User: The target is a polymerase nucleotidyl transferase domain-containing protein from the Terrabacteria group.

Target sequence: MAKIQNMKRDEAIAILTTYHESLKGFGVKSLFIFGSVARNEARLDSDVDLLVEFDKPVGLFTFIRLQRYLESILGCSVDLGTPDSVKSYLQDSVFKDVIRAI

Starting nanobody, numbered sequentially rather than by an antibody scheme: QLQLVESGGGLVQAGGSLRLSCTASGSVLRMGWFRQGPGKEREFVAYIIWIVGATYYADSVKGRFTISRDNAKNTLYLQMNSLKSEDTAVYYCAAKSYGSSEEFDVWGKGTRVTVSS

The two are predicted to dock like this:
Amino acid sequence: MAKIQNMKRDEAIAILTTYHESLKGFGVKSLFIFGSVARNEARLDSDVDLLVEFDKPVGLFTFIRLQRYLESILGCSVDLGTPDSVKSYLQDSVFKDVIRAI
Amino acid sequence: QLQLVESGGGLVQAGGSLRLSCTASGSVLRMGWFRQGPGKEREFVAYIIWIVGATYYADSVKGRFTISRDNAKNTLYLQMNSLKSEDTAVYYCAAKSYGSSEEFDVWGKGTRVTVSS
């Protein structure tokens, strides 16, 4: 398979920054990238791993709508979670490479 | 079921231009073009992130090819300029649908481009 340019960390941040006002409309306070995209090791079929903090608690419908919105603007699958949903045995590895995007 | 239909292939002289089109029947996360020349493996040409319009190109086509889309018509384009004989190939439209784990999971049947010297 020929080299296909995959999304770089800075490209993902640029997209998220461009759509910052729309993300605020979902109630997003902060958005963090971690995992392979944050390390610039992502393949084109990699999920973009994100952690979101909301201004106020949101329901499942809003969470799913946000995930789909993020997928549409990034053009790839998104694994969306919250910081408190990270299992304790994964916290060191996840937060070691976390980068604030918003 | 997402379907992709290409058009615009044909015979063109070296140095010429050609525009390919591909219409998608539904929503996509990204769309792109691949090509397969005679006796060669299929190779990446370009893709676009559908909503935001960010574009990515193979080195072999940068500066000569332009990928674009018309969101209202759900149609992908490939403007090919300064064509060379090595651009001769069947060109395939490809897309990533929502929920797919693949880089591109939907493929068109292809449209043939022949560049004569």
């Amino acid at each position: 398979m020929a080299k296909i340019q995959n999304m770089k960390r800075d490209e993902a941040i640029a997209i998220l920054t461009t759509y910052h006002e729309s993300l605020k409309g979902f109630g997003v306070k902060s958005l963090f990238i971690f995992g392979s995209v944050a390390r610039n090791e992502a393949r084109l079929d990699s999920d973009v791993d994100l952690l979101v903090e909301f201004d106020k608690p949101v329901g499942l419908f809003t969470f799913i709508r946000l995930q789909r919105y993020l997928e549409s603007i990034l053009g790839c699958s998104v694994d969306l979670g919250t910081p408190d949903s990270v299992k304790s045995y994964l916290q060191d590895s996840v937060f070691k490479d976390v980068i604030r995007a918003i | 079921q997402l379907q992709l239909v290409e058009s615009g292939g044909g015979l063109v002289q070296a140095g010429g231009s050609l525009r390919l089109s591909c219409t998608a029947s539904g929503s996509v996360l990204r769309m792109g073009w691949f090509r397969q020349g005679p006796g060669k493996e299929r190779e990446f040409v370009a893709y676009i992130i559908w909503i935001v319009g960010a574009t990515y190109y193979a080195d072999s086509v940068k500066g000569r090819f332009t990928i674009s889309r018309d969101n209202a018509k759900n149609t992908l384009y490939l403007q090919m300029n300064s064509l060379k004989s090595e651009d001769t190939a069947v060109y395939y439209c490809a897309a990533k649908s929502y929920g797919s784990s693949e880089e591109f999971d939907v493929w068109g049947k292809g449209t043939r481009v022949t560049v004569s010297s």

All structures and binding outcomes here are computed predictions, not assay measurements.

What does S100R do to the nanobody?

Advisor: S100R is predicted to impair binding severely. Binder Ser100 makes a backbone hydrogen bond to target Ser77, and with arginine the model finds no reliable binding pose. The much longer side chain may not fit where the chains approach so closely.

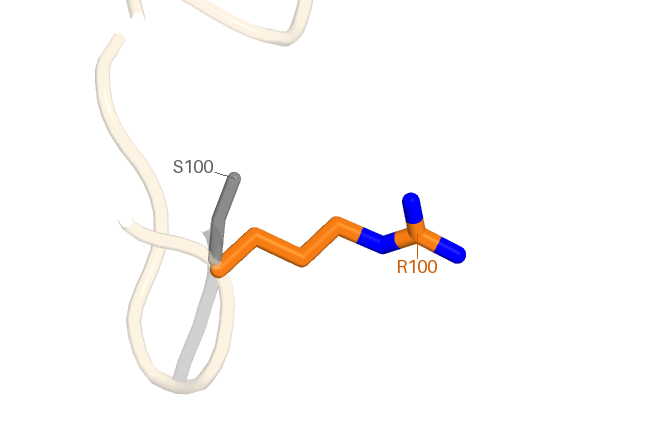
Close-up of S100R, with the old side chain gray and the new one orange; target residues, blue in these views, are too distant to appear here. Here and below, any dashes link polar atoms that lie close in one sampled model; the text counts only contacts that most of the models share.

User: What about E103Q?

Advisor: This candidate is less likely to bind, by the model. Binder Glu103 rests against target Leu44 and Asp45, close to the latter's like charge. Glutamine removes the charge at a similar size, yet the complex becomes uncertain, so neutralizing this position seems insufficient.

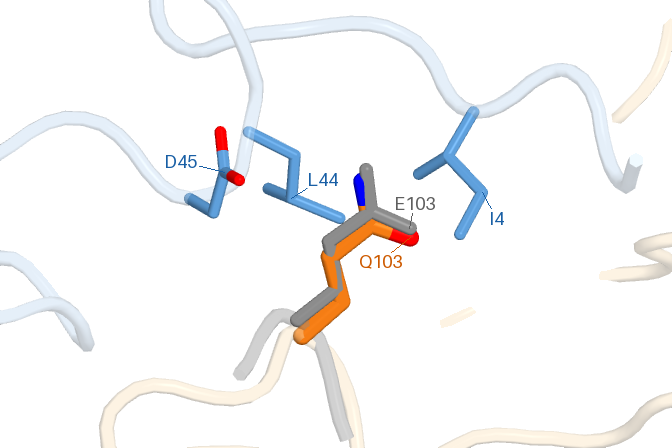
E103Q with target Ile4, Leu44 and Asp45.

User: How does Y98K fare?

Advisor: It is predicted to impair binding. Binder Tyr98 only grazes target Arg68, Glu71 and Ser72, and the lysine candidate cannot be placed with confidence. Repulsion from Arg68 is possible, but such faint contacts settle little.

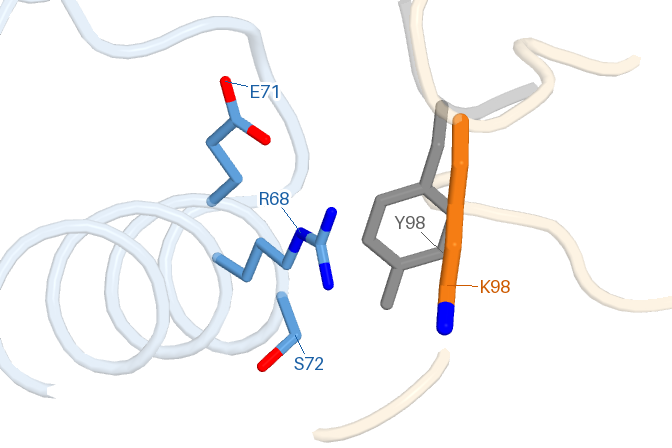
Y98K with target Arg68, Glu71 and Ser72.

User: And I49P?

Advisor: The model makes this candidate far less likely to bind. Binder Ile49 lies against target Leu74, whereas proline yields no dependable pose. Proline restricts the backbone and lacks an amide hydrogen, so it may distort this part of the nanobody.

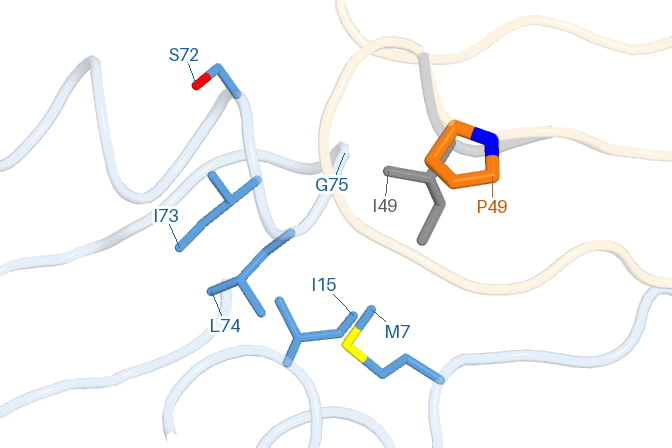
I49P laid onto the parent sequence's pose, with target Met7, Ile15, Ser72, Ile73, Leu74 and Gly75.

User: What happens with I51V?

Advisor: I51V is predicted to improve binding, and this candidate becomes the parent sequence. Binder Ile51 contacts target Ser72, while valine meets both Ser72 and Ile73. Being one carbon smaller, it may sit more snugly against that helix, although binder Tyr56 loses its packing against target Glu11.

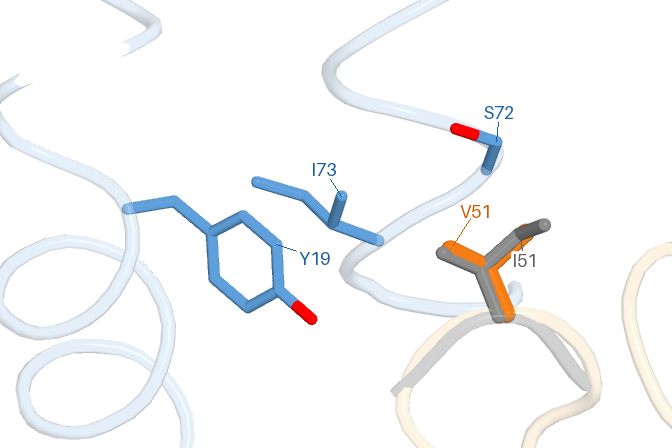
I51V with target Tyr19, Ser72 and Ile73.

User: What does E103A do?

Advisor: It makes binding more likely, by the model, and joins I51V in the parent sequence. Binder Ala103 keeps glutamate's contacts with target Leu44 and Asp45 without the like charge, and binder Phe104 gains packing against that leucine. Since glutamine fares worse, the benefit probably depends on small size, perhaps together with neutrality.

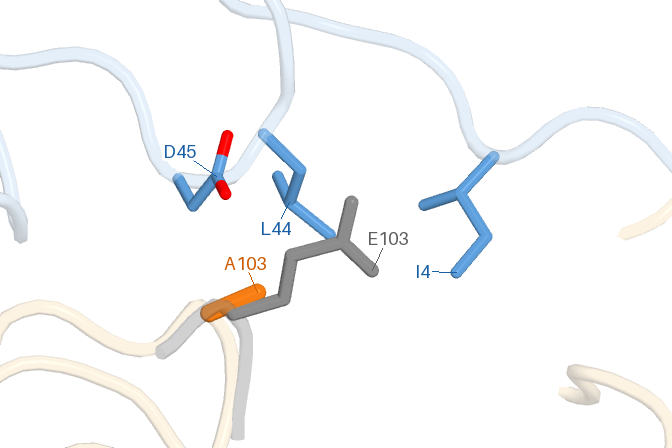
E103A with target Ile4, Leu44 and Asp45.

User: How about I49L?

Advisor: I49L is predicted to improve binding and is carried forward too. In the parent sequence, binder Ile49 presses on target Leu74 and Gly75, while leucine only brushes those two and target Met7 and Ile15. These lighter contacts do not explain the gain, though leucine's shape may suit this largely nonpolar patch.

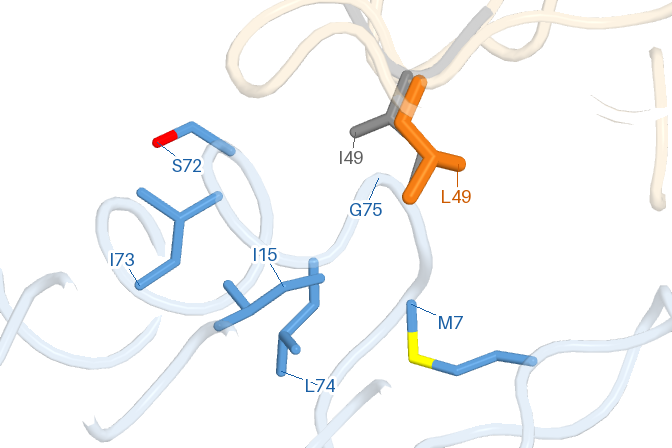
I49L with target Met7, Ile15, Ser72, Ile73, Leu74 and Gly75.

User: What comes of L29W?

Advisor: This candidate is much less likely to bind, by the model. Binder Leu29 sits against target Glu71, Gly75 and Cys76, and tryptophan extends that to target Ser77. However, binder Ser100 loses its backbone hydrogen bond to Ser77, and binder Arg30 and Phe104 stop packing against target Leu44. The bulky ring plausibly pushes the rest of the interface out of position.

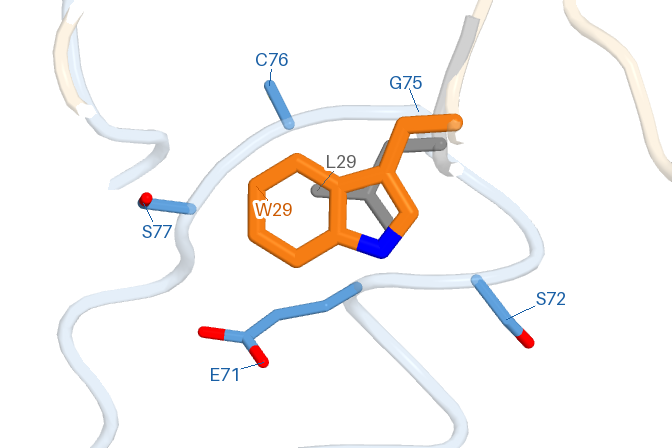
L29W with target Glu71, Ser72, Gly75, Cys76 and Ser77.

User: And Y98S?

Advisor: Predicted binding is about the same, so the parent sequence stays. Binder Tyr98 skims target Arg68, Glu71 and Ser72, and serine retains just a faint contact with Glu71. The ring appears dispensable, suggesting that the earlier penalty comes from something lysine introduces.

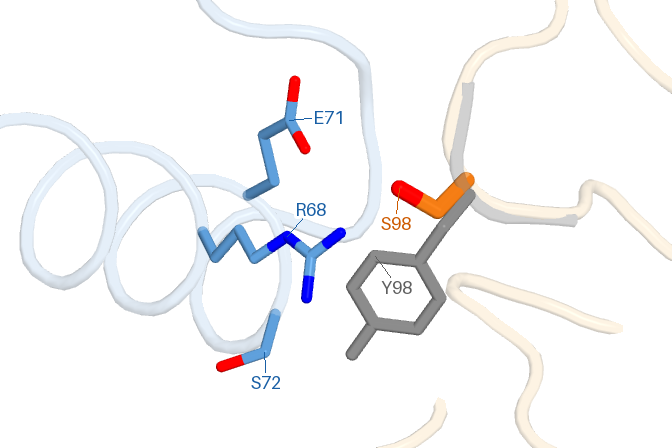
Y98S with target Arg68, Glu71 and Ser72.

User: What is the effect of F104Q?

Advisor: It is predicted to impair binding sharply. Binder Phe104 leans on target Leu44, which glutamine hardly reaches, and binder Tyr47 also loses its packing against target Ile4. A polar amide is probably a poor substitute for the ring beside these nonpolar residues.

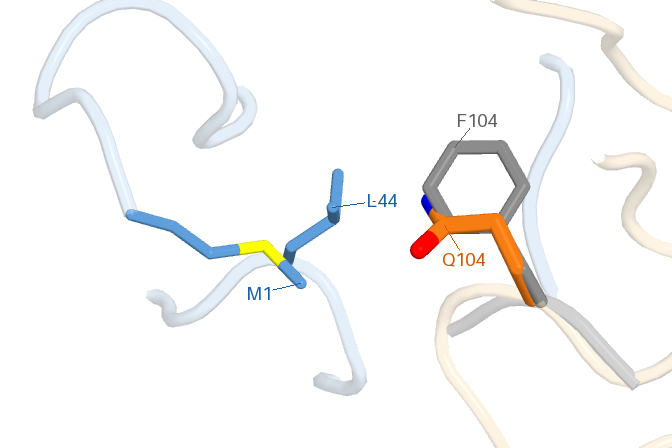
F104Q with target Met1 and Leu44.

User: How does K96S compare with the parent sequence?

Advisor: By the model, it is far less likely to bind. Binder Lys96 lies against target Cys76, whereas serine keeps no consistent contact with the target. The serine side chain is presumably too short to span the gap.

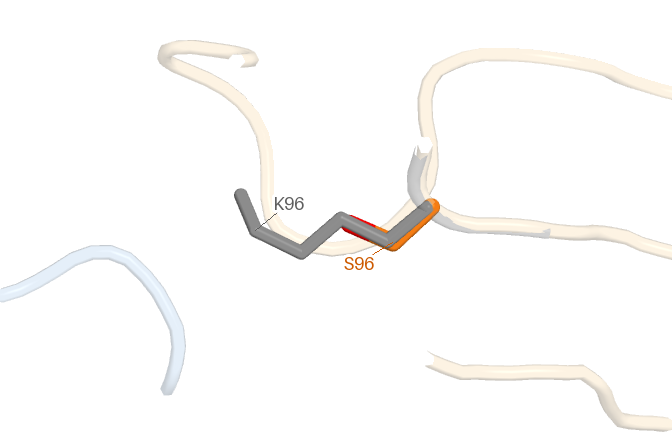
K96S with the old binder laid onto the new pose and no target residue near enough to draw.

User: What about Y47L?

Advisor: Y47L is predicted to impair binding greatly. Binder Tyr47 nestles against target Ile4 and Leu44 and hydrogen bonds to the backbone of target Gln5. Leucine holds no lasting target contact, likely because it offers neither the broad ring nor the hydroxyl.

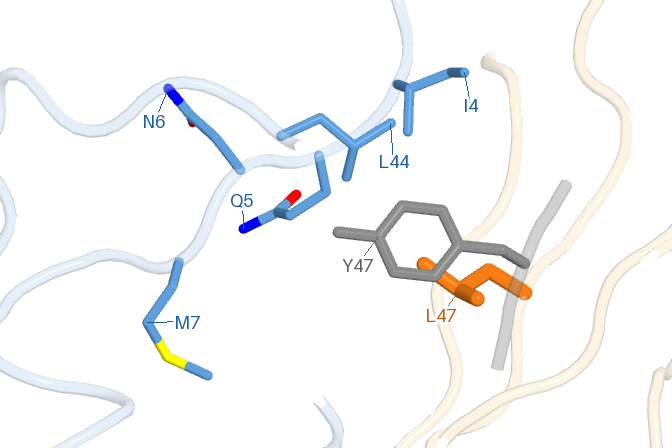
Y47L with target Ile4, Gln5, Asn6, Met7 and Leu44.

User: What happens with E102S?

Advisor: The model finds binding about as likely as before, and the edit is not kept. Binder Glu102 has only a glancing contact with target Asp45, as does serine, so this position seems peripheral.

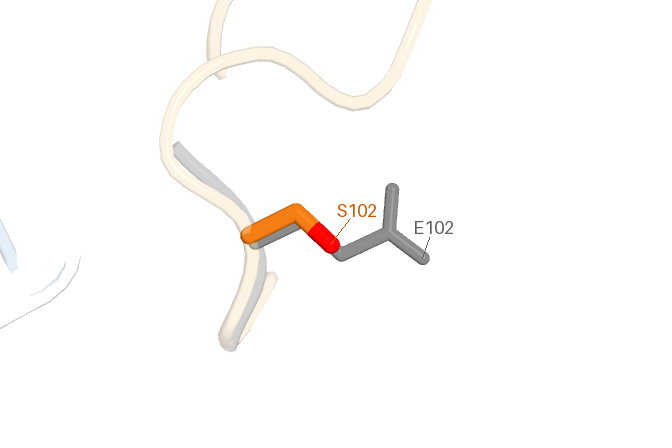
E102S, with no target residue close enough to show.

User: And E102H?

Advisor: Predicted binding is again essentially unchanged, and the parent sequence stands. Like glutamate, binder His102 scarcely meets target Asp45. Similar outcomes for an acid, a small alcohol and a ring suggest that the target asks little of this side chain.

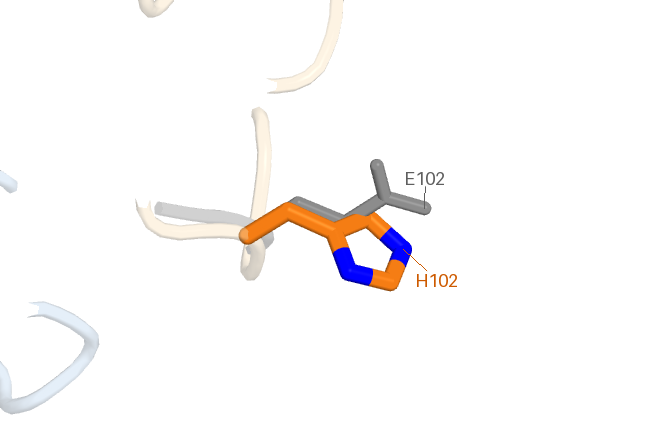
E102H, with no target residue within drawing range.

User: How does Y56Q fare?

Advisor: This candidate is less likely to bind, by the model. In the current parent sequence, binder Tyr56 rests on target Gln5 and Glu11, but glutamine only grazes them. Although both partners are polar, the flat ring seems to offer a better surface than a flexible amide.

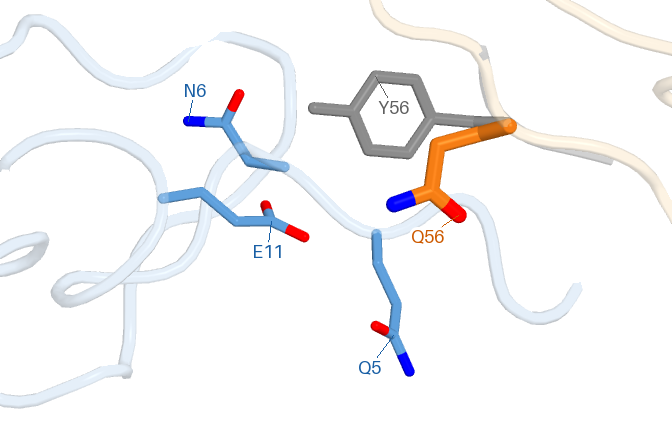
Y56Q with target Gln5, Asn6 and Glu11.

User: What does L49P do?

Advisor: It is predicted to impair binding severely. Binder Leu49 lightly touches target Met7, Ile15, Leu74 and Gly75, and with proline the model cannot settle on a pose. As with I49P, backbone disruption is a plausible cause.

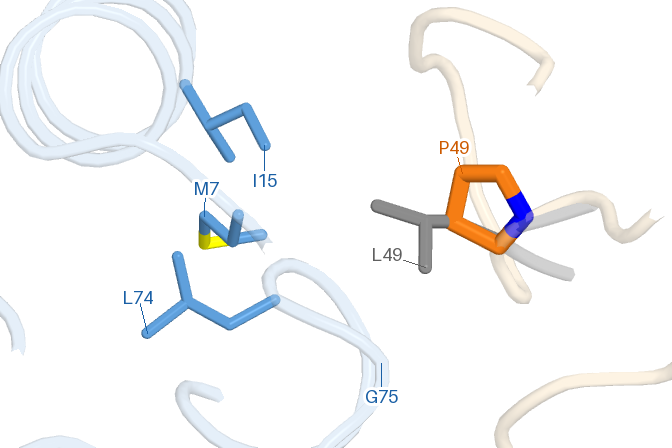
L49P laid onto the parent sequence's pose, with target Met7, Ile15, Leu74 and Gly75.

User: Which candidate ranks highest overall?

Advisor: The one carrying I49L+I51V+E103A, which by the model is far more likely to bind than the starting nanobody and has a confidently predicted interface.

Its sequence: QLQLVESGGGLVQAGGSLRLSCTASGSVLRMGWFRQGPGKEREFVAYILWVVGATYYADSVKGRFTISRDNAKNTLYLQMNSLKSEDTAVYYCAAKSYGSSEAFDVWGKGTRVTVSS

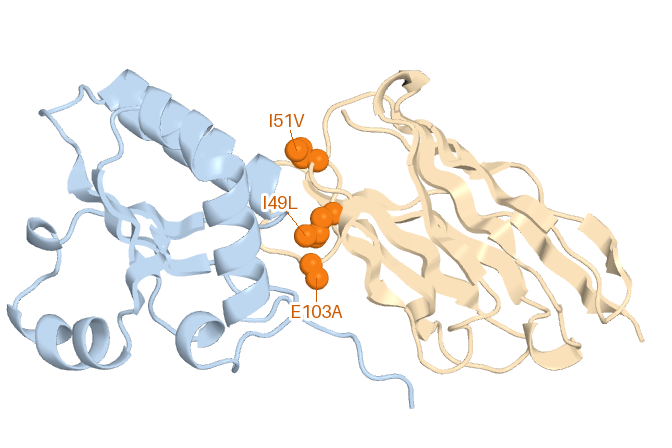
The whole final complex, with the target pale blue, the binder pale orange and the side chains of I49L+I51V+E103A as orange spheres.

User: What does this target want from a binder?

Advisor: The predictions favor aromatic side chains around target Ile4, Gln5, Glu11 and Leu44. Binder Tyr47 and Phe104 matter greatly there, and Tyr56 also helps. Beside target Asp45, they favor small, neutral alanine at binder position 103 over glutamate or glutamine.

Along target Glu71 to Ser77, they favor moderately sized nonpolar residues in binder Leu29, Leu49 and Val51, together with the reach of binder Lys96 and a compact Ser100 with its backbone hydrogen bond. Binder Arg30, Phe44 and Val52 also line the modelled interface, but no edit tests them.

Binder position 102 tolerates serine or histidine, and 98 tolerates serine. The predictions argue against proline at 49, tryptophan at 29, arginine at 100, lysine at 98, serine at 96, and giving up the rings at 47, 56 or 104.